The target is a DUF1572 domain-containing protein from an unclassified Gilvibacter, and the binder is a minibinder of 64 residues.

Target sequence: MKSKELADRLREVILNGTWVANTNFKDQIQDMDFQGANLSLAGRNSIGLLAQHIHYYIAGVLEAFQSGQLTIRDKFSFDFSPFESQQQWKDFQESFWKDTEALAQIIQAMPDADLGEAFIDPKYGHMQRNIDGLIEHSYYHLGQVALLKKMIAQQNGVE

Starting binder sequence: MNIDQKAAAADLGEYARQTGDPELMAIYRALAAIDDADDDDDDDNRRRVRRLFALVARRLALNN

Structure prediction before any mutation:
């Protein structure tokens, strides 16, 4: 089981996976410049905002495991400014990769029995369900990012 | 489906129609069927929507 497999699934969606989606967040965004990350196609969330949104949940769950308190709220999960420079965008990306790996290391270190225990806030159910949910939520937005990249490329070729 | 998911599904449907990609259209039709169900808050349906968008990523990564 199970904790290592869950940790590897989190690494797959963000950092290095090819098995489920043939891609991951790092592949989709690491070569993008900050202007591309900020592009808002007809008022849609930018790719940079979607990356910040996923990182918000990863960093929040990481902090919750470290502190014992889950403090993130859905209402703040899109509350981020556009990137102001290429350096700020690269710094964010580095935080995204580092926080994902740190969370994965905590998950893989869990005894498998802990996956059946209550999540830090028990109203969200069991540990494994919440980690699964984080991974699945990340796959949803990965699909959205991949689609937005194609739509942006299509728009630029049609104007 | 929630508001964000419905907007993303609509974007997929428009892109699939414009490109003629039959796999993207099949994913869109599966999303539309979930949206037509009355129980939008069913946890199983939420997980299916997320998995369908993973398949969108898979299809688009193959076509890069």
């Amino acid at each position: 089981m199970k904790s290592k497999e869950l940790a590897d699934r989190l690494r797959e969606v963000i950092l290095n996976g090819t098995w489920v989606a043939n891609t991951n967040f790092k592949d989709q965004i690491q070569d993008m410049d900050f202007q591309g990350a900020n592009l808002s196609l007809a008022g849609r969330n930018s790719i940079g905002l979607l990356a910040q949104h996923i990182h918000y949940y990863i960093a929040g769950v990481l902090e919750a495991f470290q502190s014992g308190q889950l403090t993130i709220r859905d209402k703040f999960s899109f509350d981020f400014s556009p990137f102001e420079s290429q350096q700020q965008w690269k710094d964010f990306q580095e935080s995204f990769w580092k926080d994902t790996e740190a969370l994965a290391q905590i998950i893989q270190a869990m005894p498998d029995a802990d996956l059946g225990e209550a999540f830090i806030d028990p109203k969200y159910g069991h540990m494994q369900r919440n980690i699964d949910g984080l991974i699945e939520h990340s796959y949803y937005h990965l699909g959205q990012v991949a689609l937005l990249k194609k739509m942006i490329a299509q728009q630029n070729g049609v104007e | 489906m929630n508001i964000d998911q419905k907007a993303a599904a609509a974007d997929l449907g428009e892109y699939a129609r414009q490109t003629g990609d039959p796999e993207l259209m099949a994913i869109y039709r599966a999303l539309a069927a979930i949206d037509d169900a009355d129980d939008d808050d069913d946890d199983d349906n939420r997980r299916r929507v997320r998995r369908l968008f993973a398949l969108v990523a898979r299809r688009l990564a193959l076509n890069n």

The structures described here, and every change in binding, come from computation; none has been measured in an experiment.

The first candidate carries one substitution, R to V at position 51, in the binder's third helix. In the parent sequence, here the starting design, R51 has no steady contact with the target. Predicted affinity is essentially unchanged, so R51 stays. V51 does not make a steady contact either. Exchanging a long charged side chain for a small hydrophobic one probably matters little here because neither reaches the target.

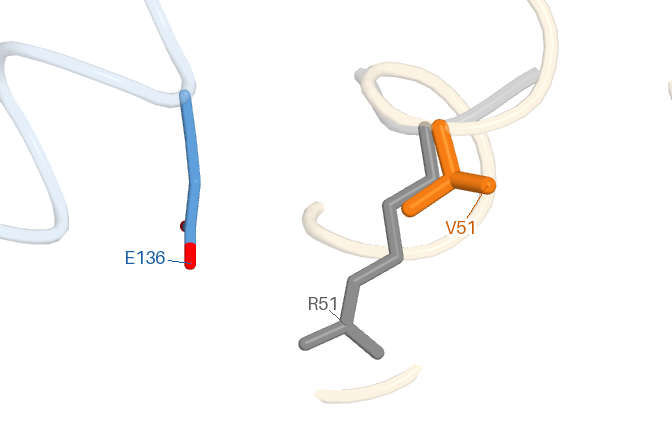
Close-up of R to V at position 51, with the old side chain in gray, the new one in orange and the target's E136 in blue. These views use one predicted model apiece and draw its polar contacts as dashes; only those that persist from model to model count as bonds in the text.

A candidate with four substitutions follows: Q to M at position 5 in helix 1, and F to L at position 53, R to K at position 58 and L to M at position 62, all in helix 3. In the parent, Q5 lies against the target's Y140, and F53 against Y140 and G143. R58 is the busiest of the four: its side chain hydrogen-bonds to N22 and to the backbone of W19, its backbone pairs with that of A21, and it also rests on A21 and N22. L62 covers N22. The combination is a far poorer predicted binder, and the parent sequence stands. The model gives no reliable placement for this variant, so its new contacts cannot be read. K keeps the positive charge of R but has fewer groups for hydrogen bonding, which may contribute; the four changes cannot be separated.

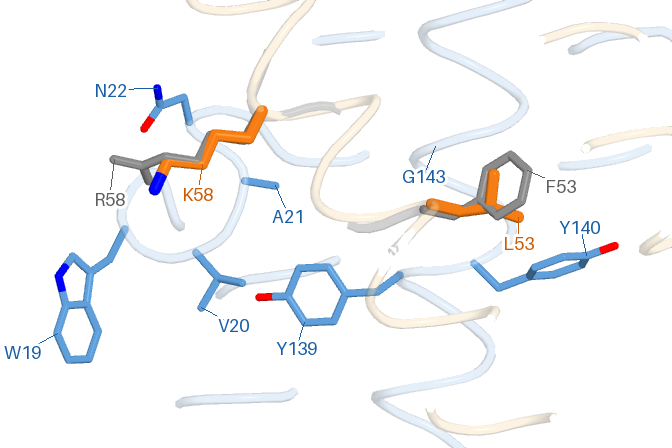
Close-up of R to K at position 58 and F to L at position 53, with the target's W19, V20, A21, N22, Y139, Y140 and G143.

Four substitutions are again made together: A to F at position 8 in helix 1, then D to E at position 43, R to Y at position 47 and R to G at position 51 in helix 3. The parent's A8 sits on the target's Q144, D43 forms a salt bridge with R129, and R47 both packs against E136 and pairs with its charge. R51 touches nothing steadily. This set is predicted to weaken binding severely and is dropped. F8 does gain contacts, spreading over Y140, G143, Q144 and L147, and D4 adds a hydrogen bond to Q144. However, E43, Y47 and G51 have no steady contact with the target, R50 no longer packs on Y140, and F53 leaves G143. The loss of two charge pairs, with R129 and E136, may outweigh the added aromatic surface.

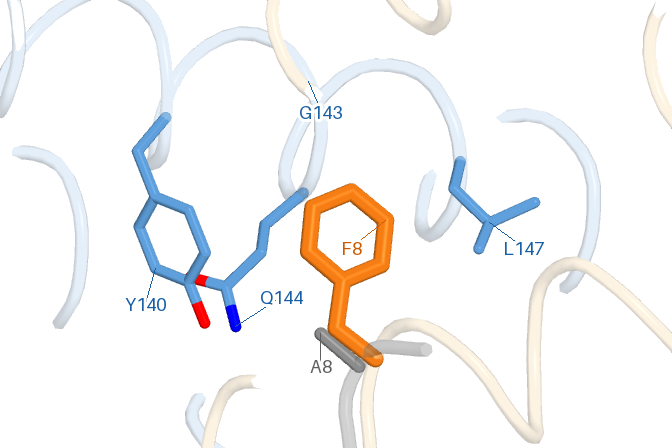
Close-up of A to F at position 8, with the target's Y140, G143, Q144 and L147.

Next comes a single substitution near the end of helix 1, Q to S at position 18. Q18 hydrogen-bonds to the target's Q154. The candidate is a better predicted binder than its parent, and S18 is carried forward. S18 still hydrogen-bonds to Q154, and nearby Y15 now also packs on M151. A shorter polar side chain seems sufficient for this polar neighbor, perhaps leaving Y15 better settled.

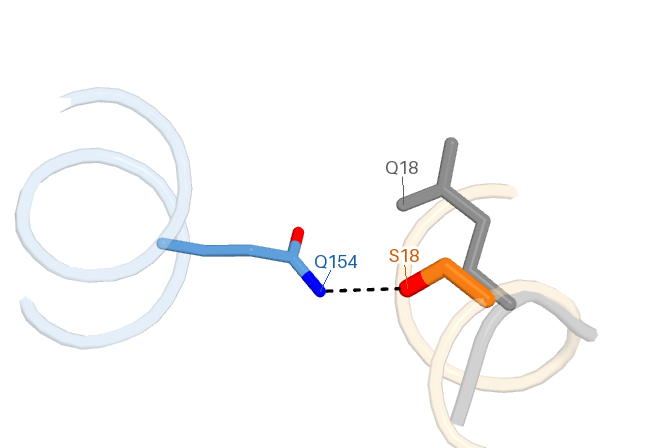
Close-up of Q to S at position 18, with the target's Q154.

With S18 in the parent sequence, R to V at position 47 is tried alone. R47, in helix 3, packs against the target's E136 and forms a salt bridge with it. The predicted effect is negative, and R47 is kept. V47 still rests on E136 but has no charge to offer it, which likely explains the loss: an uncharged side chain is a weak partner for an acid.

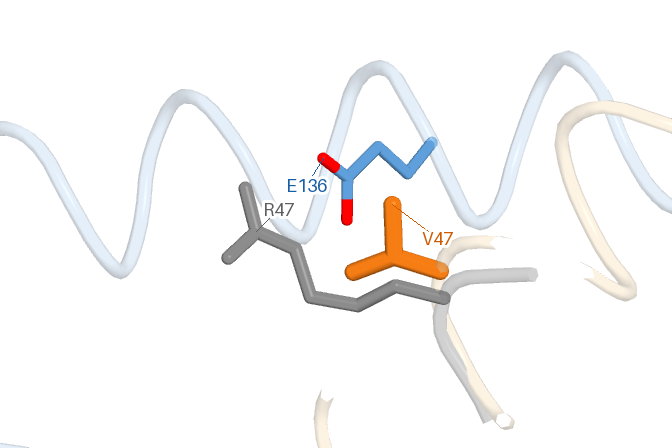
Close-up of R to V at position 47, with the target's E136.

Another candidate combines A to G at position 8 and D to N at position 11, in helix 1, with D to Y at position 43 and L to E at position 60, in helix 3. In the parent, A8 touches the target's Q144; D11 pairs with the charge of R44 and also packs on R44 and M151; D43 forms its salt bridge with R129; and L60 lies over A146, L147 and K150. Predicted affinity falls steeply, and none of the four is kept. There is no trustworthy placement from which to read new contacts. Two of the substitutions remove negative charges that face arginines, a plausible source of the loss, though the test cannot assign it to any one position.

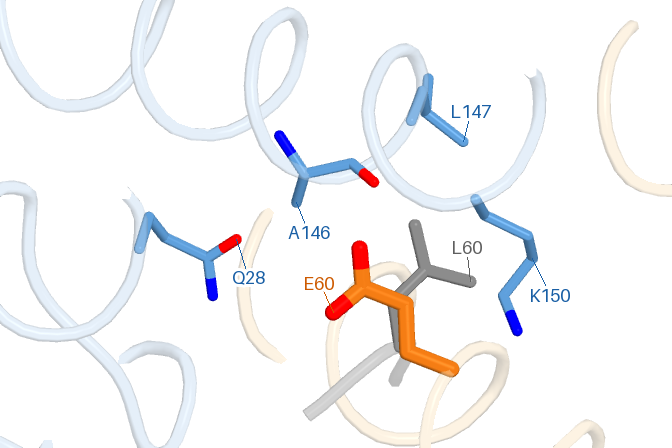
Close-up of L to E at position 60, with the target's Q28, A146, L147 and K150.

The same parent sequence then receives Q to R at position 5 and L to W at position 12, in helix 1, plus R to K at position 50 and V to A at position 56, in helix 3. Q5 packs on the target's Y140 and L12 on L147. R50 lies against E136, H137 and Y140 and forms a salt bridge with E136, while V56 only grazes G143. The result is a much poorer predicted binder, and the parent is unchanged. Once more the model settles on no dependable arrangement. W is far bulkier than L and may not fit against L147, but the other three changes could equally be responsible.

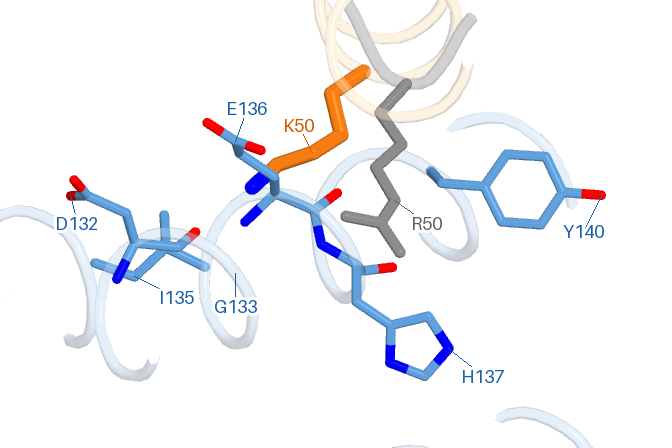
Close-up of R to K at position 50, the variant laid onto the earlier design's pose, with the target's D132, G133, I135, E136, H137 and Y140.

D to E at position 43 now appears on its own. D43, at the start of helix 3, forms a salt bridge with the target's R129. This substitution is predicted to strengthen binding, and E43 joins S18 in the parent sequence. The contacts do not explain the gain: E43 is seen only lightly touching R129, and R50 loses its packing on H137. What can be said is that E keeps the negative charge opposite an arginine, on a side chain that is slightly longer. The result also suggests that E43 was not what sank the earlier four-part candidate that contained it.

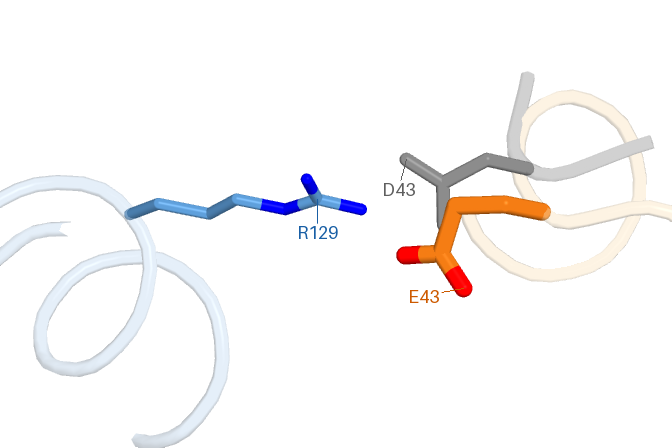
Close-up of D to E at position 43, with the target's R129.

A to S at position 61, late in helix 3, is another single substitution. A61 packs on the target's N22 and T23. Predicted affinity barely moves, and A61 is retained. S61 keeps both contacts, and its backbone now hydrogen-bonds to N22. Elsewhere, E14 forms a salt bridge with R44, and the side chain of R58 bonds to the backbone of V20 but stops packing on N22. The two residues are similar in size, which may be why the site accepts either.

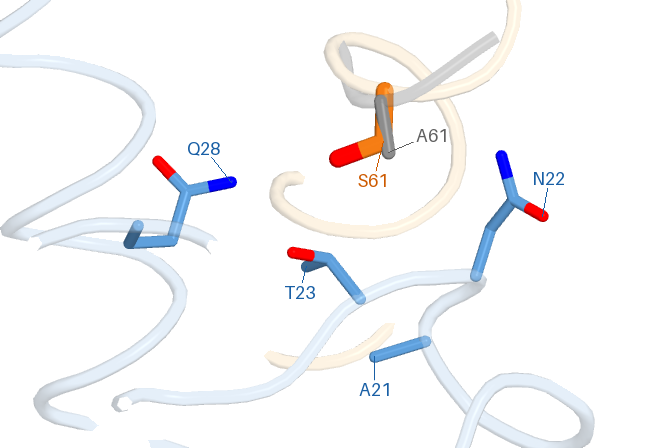
Close-up of A to S at position 61, with the target's A21, N22, T23 and Q28.

In helix 1, Y to F at position 15 removes a single hydroxyl group. Y15 packs on the target's L147, K150, M151 and Q154, and it hydrogen-bonds to E159. The candidate is a far poorer predicted binder, so Y15 stays. F15 keeps all four packing contacts and loses only the bond to E159. Because the aromatic ring is otherwise the same, the missing hydroxyl is the likely cause.

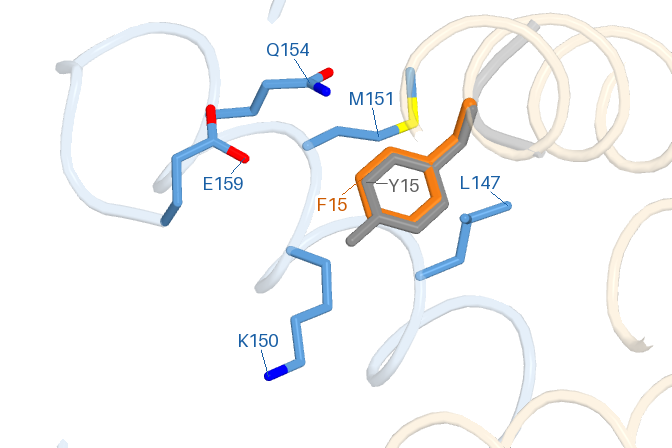
Close-up of Y to F at position 15, with the target's L147, K150, M151, Q154 and E159.

A four-part candidate brings D to E at position 4 and A to S at position 8, in helix 1, together with R to A at position 50 and A to L at position 54, in helix 3. In the parent, the backbone of D4 hydrogen-bonds to the target's Y140, and A8 packs on Q144. R50 rests on E136 and Y140 and forms a salt bridge with E136, and A54 packs on Y139. Predicted affinity is higher, and all four substitutions are carried forward. E4 now packs on Y140 and hydrogen-bonds to Y140 and Q144, as does S8. L54 reaches V20 and A21 as well as Y139, and the backbone of R58 gains a bond to N22. A50 still touches E136 but has given up the salt bridge. The new polar and hydrophobic contacts may more than repay that loss, though no single change can claim the gain.

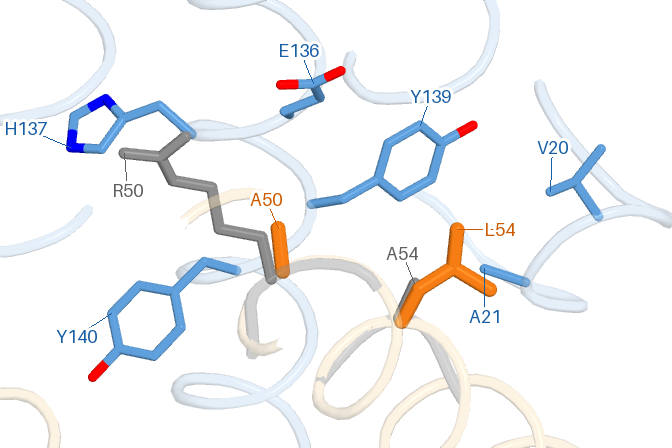
Close-up of R to A at position 50 and A to L at position 54, with the target's V20, A21, E136, H137, Y139 and Y140.

R to S at position 59 tests a helix 3 residue that has no steady contact with the target. Predicted affinity is much lower, and R59 is kept. S59 makes no steady contact either, but the whole binder shifts on the target, and E4 loses its packing on Y140 and its bonds to Y140 and Q144. Direct contacts cannot account for this; R59 may instead support the binder's own shape.

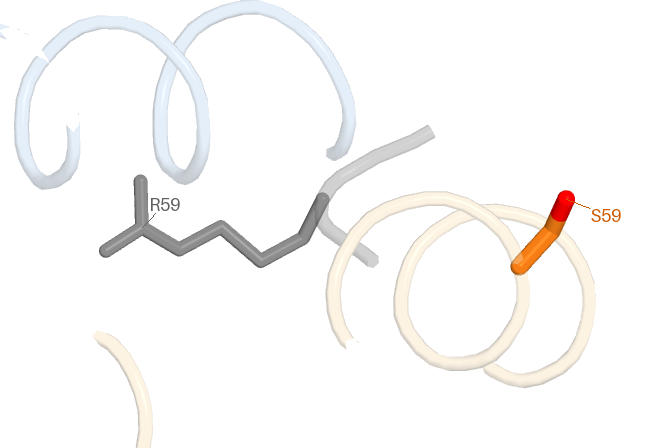
Close-up of R to S at position 59, the old binder laid onto the new pose, with no target residue close enough to be drawn.

At position 11, in the middle of helix 1, D is replaced by P. D11 forms a salt bridge with the target's R44 and packs on M151. The predicted effect is strongly negative, and D11 remains. P11 still lies against R44 and M151, F53 adds a contact with Q144, and the side chain of R58 gains a bond to N22. These do not compensate, probably because P carries no charge for R44 and is poorly suited to the middle of a helix.

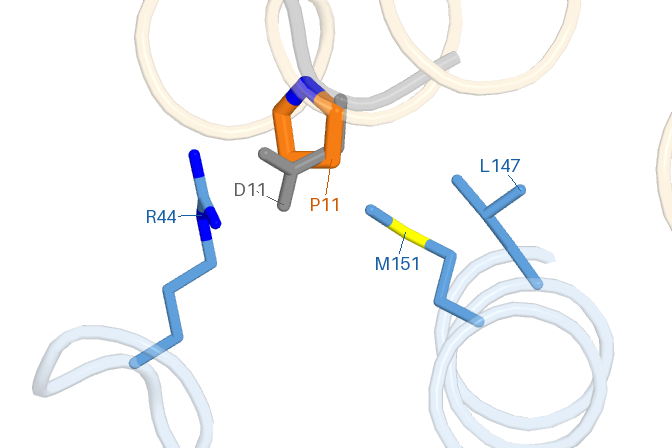
Close-up of D to P at position 11, with the target's R44, L147 and M151.

Four helix 3 positions change together here: E to Q at 43, V to A at 56, R to Q at 58 and L to N at 62. E43 now forms a full salt bridge with the target's R129, and V56 skims G143 and L147. R58 packs on A21, pairs with it backbone to backbone, and hydrogen-bonds to N22 through its own backbone. L62 packs on N22. The candidate is a poorer predicted binder, and the parent sequence holds. Q43 packs on R129 without a charge pair, A56 has no steady contact, Q58 only brushes T23, and N62 only brushes V20 and A21. R47 gains a salt bridge with D132, but Y15, V49 and A61 each lose a contact. The general thinning of contacts fits the result, without singling out one position.

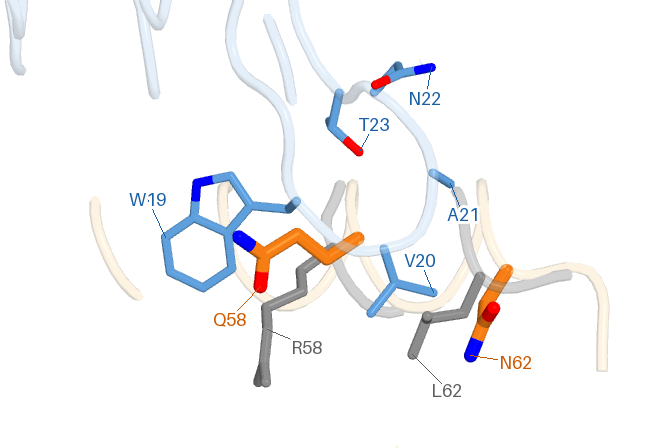
Close-up of R to Q at position 58 and L to N at position 62, with the target's W19, V20, A21, N22 and T23.

A to M at position 57 puts a long side chain where A57 packs on the target's L142. It is predicted to weaken binding greatly, and A57 stays. M57 in fact touches more of the target, namely T23, L142, G143 and A146, and E14 gains a salt bridge with R44. Yet R58 loses its backbone bonds to A21 and N22, and A61 no longer packs on N22. The larger side chain probably crowds this close contact.

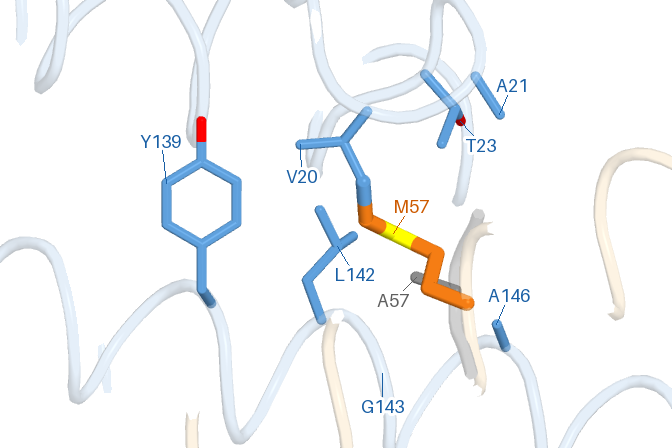
Close-up of A to M at position 57, with the target's V20, A21, T23, Y139, L142, G143 and A146.

Position 8 returns in a group: S to K at 8 in helix 1, with E to N at 43, L to Y at 60 and N to A at 63 in helix 3. S8 hydrogen-bonds to the target's Y140 and Q144, E43 pairs with R129, L60 covers A146, L147 and K150, and N63 scarcely meets K150. Predicted affinity collapses, and all four are rejected. No reliable placement emerges. N43 cannot supply the negative charge that faces R129, one possible contributor among four.

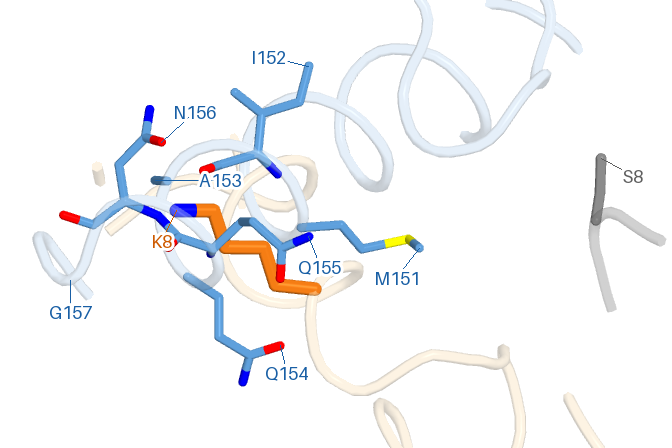
Close-up of S to K at position 8, the variant laid onto the earlier design's pose, with the target's M151, I152, A153, Q154, Q155, N156 and G157.

E to P at position 4 and Q to S at position 5, in helix 1, are combined with E to M at position 43 and R to L at position 58, in helix 3. E4 packs on the target's Y140 and bonds to Y140 and Q144, Q5 also packs on Y140, E43 pairs with R129, and R58 holds A21 and N22. This is a drastically poorer predicted binder, and the parent is kept. The new contacts cannot be read with any confidence. P4 and M43 both discard a negative charge, which may hurt, but the shares are unknown.

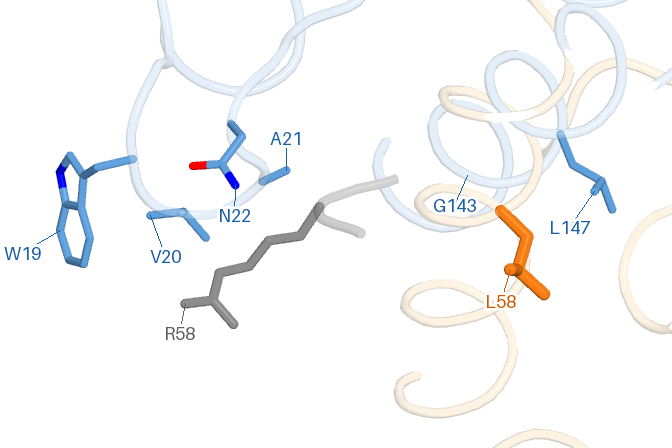
Close-up of R to L at position 58, the variant laid onto the earlier design's pose, with the target's W19, V20, A21, N22, G143 and L147.

A to V at position 32 is a small change in helix 2, where A32 has no steady contact with the target. Predicted affinity is about the same, and A32 is kept. V32 does not touch the target steadily either, which fits the lack of effect.

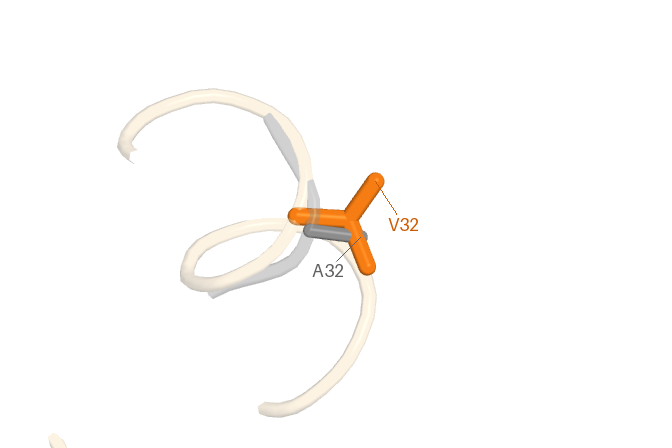
Close-up of A to V at position 32, with no target residue close enough to be drawn.

The best design overall is therefore the parent sequence with E4, S8, S18, E43, A50 and L54, and it is a far better predicted binder than the starting design.

Final binder sequence: MNIEQKASAADLGEYARSTGDPELMAIYRALAAIDDADDDDDEDNRRRVARLFLLVARRLALNN

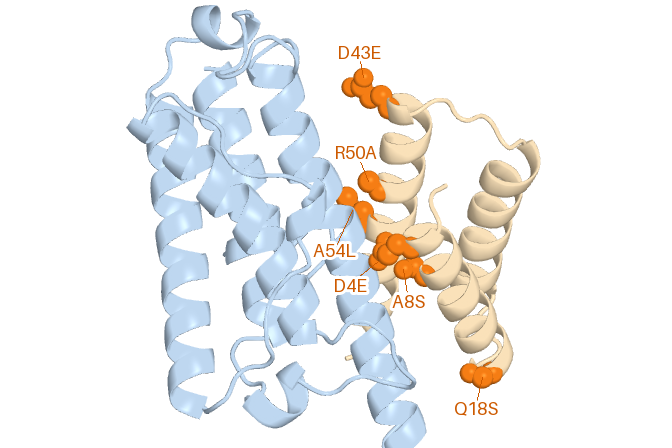
The whole final complex, with the target in pale blue, the binder in pale orange and the side chains that differ from the start as orange spheres.

For this target, the predictions favor a binder that presents two helices with different tasks. On helix 1, position 11 needs an acid for the target's R44, and position 15 needs Y, whose ring and hydroxyl both appear to count. S suits position 18. E at 4 and S at 8 suit the polar surface of Y140 and Q144, although they were accepted only as part of a group.

On helix 3, position 43 favors an acid facing R129, with E predicted better than D, and position 47 favors R facing E136. Position 57 should stay small. L at 54 and A at 50 belong to the successful group, so their separate worth is unproven. R at 58 and hydrophobic side chains at 60 and 62 look worth keeping, but their replacements were tested only in groups that lost.

The clearest things to avoid are P at 11, M at 57 and the loss of charge at 47. R59 also deserves protection even though it does not touch the target, whereas positions 32, 51 and 61 each tolerate the one single substitution tried there. More contacts alone do not promise stronger predicted binding, as M57 shows.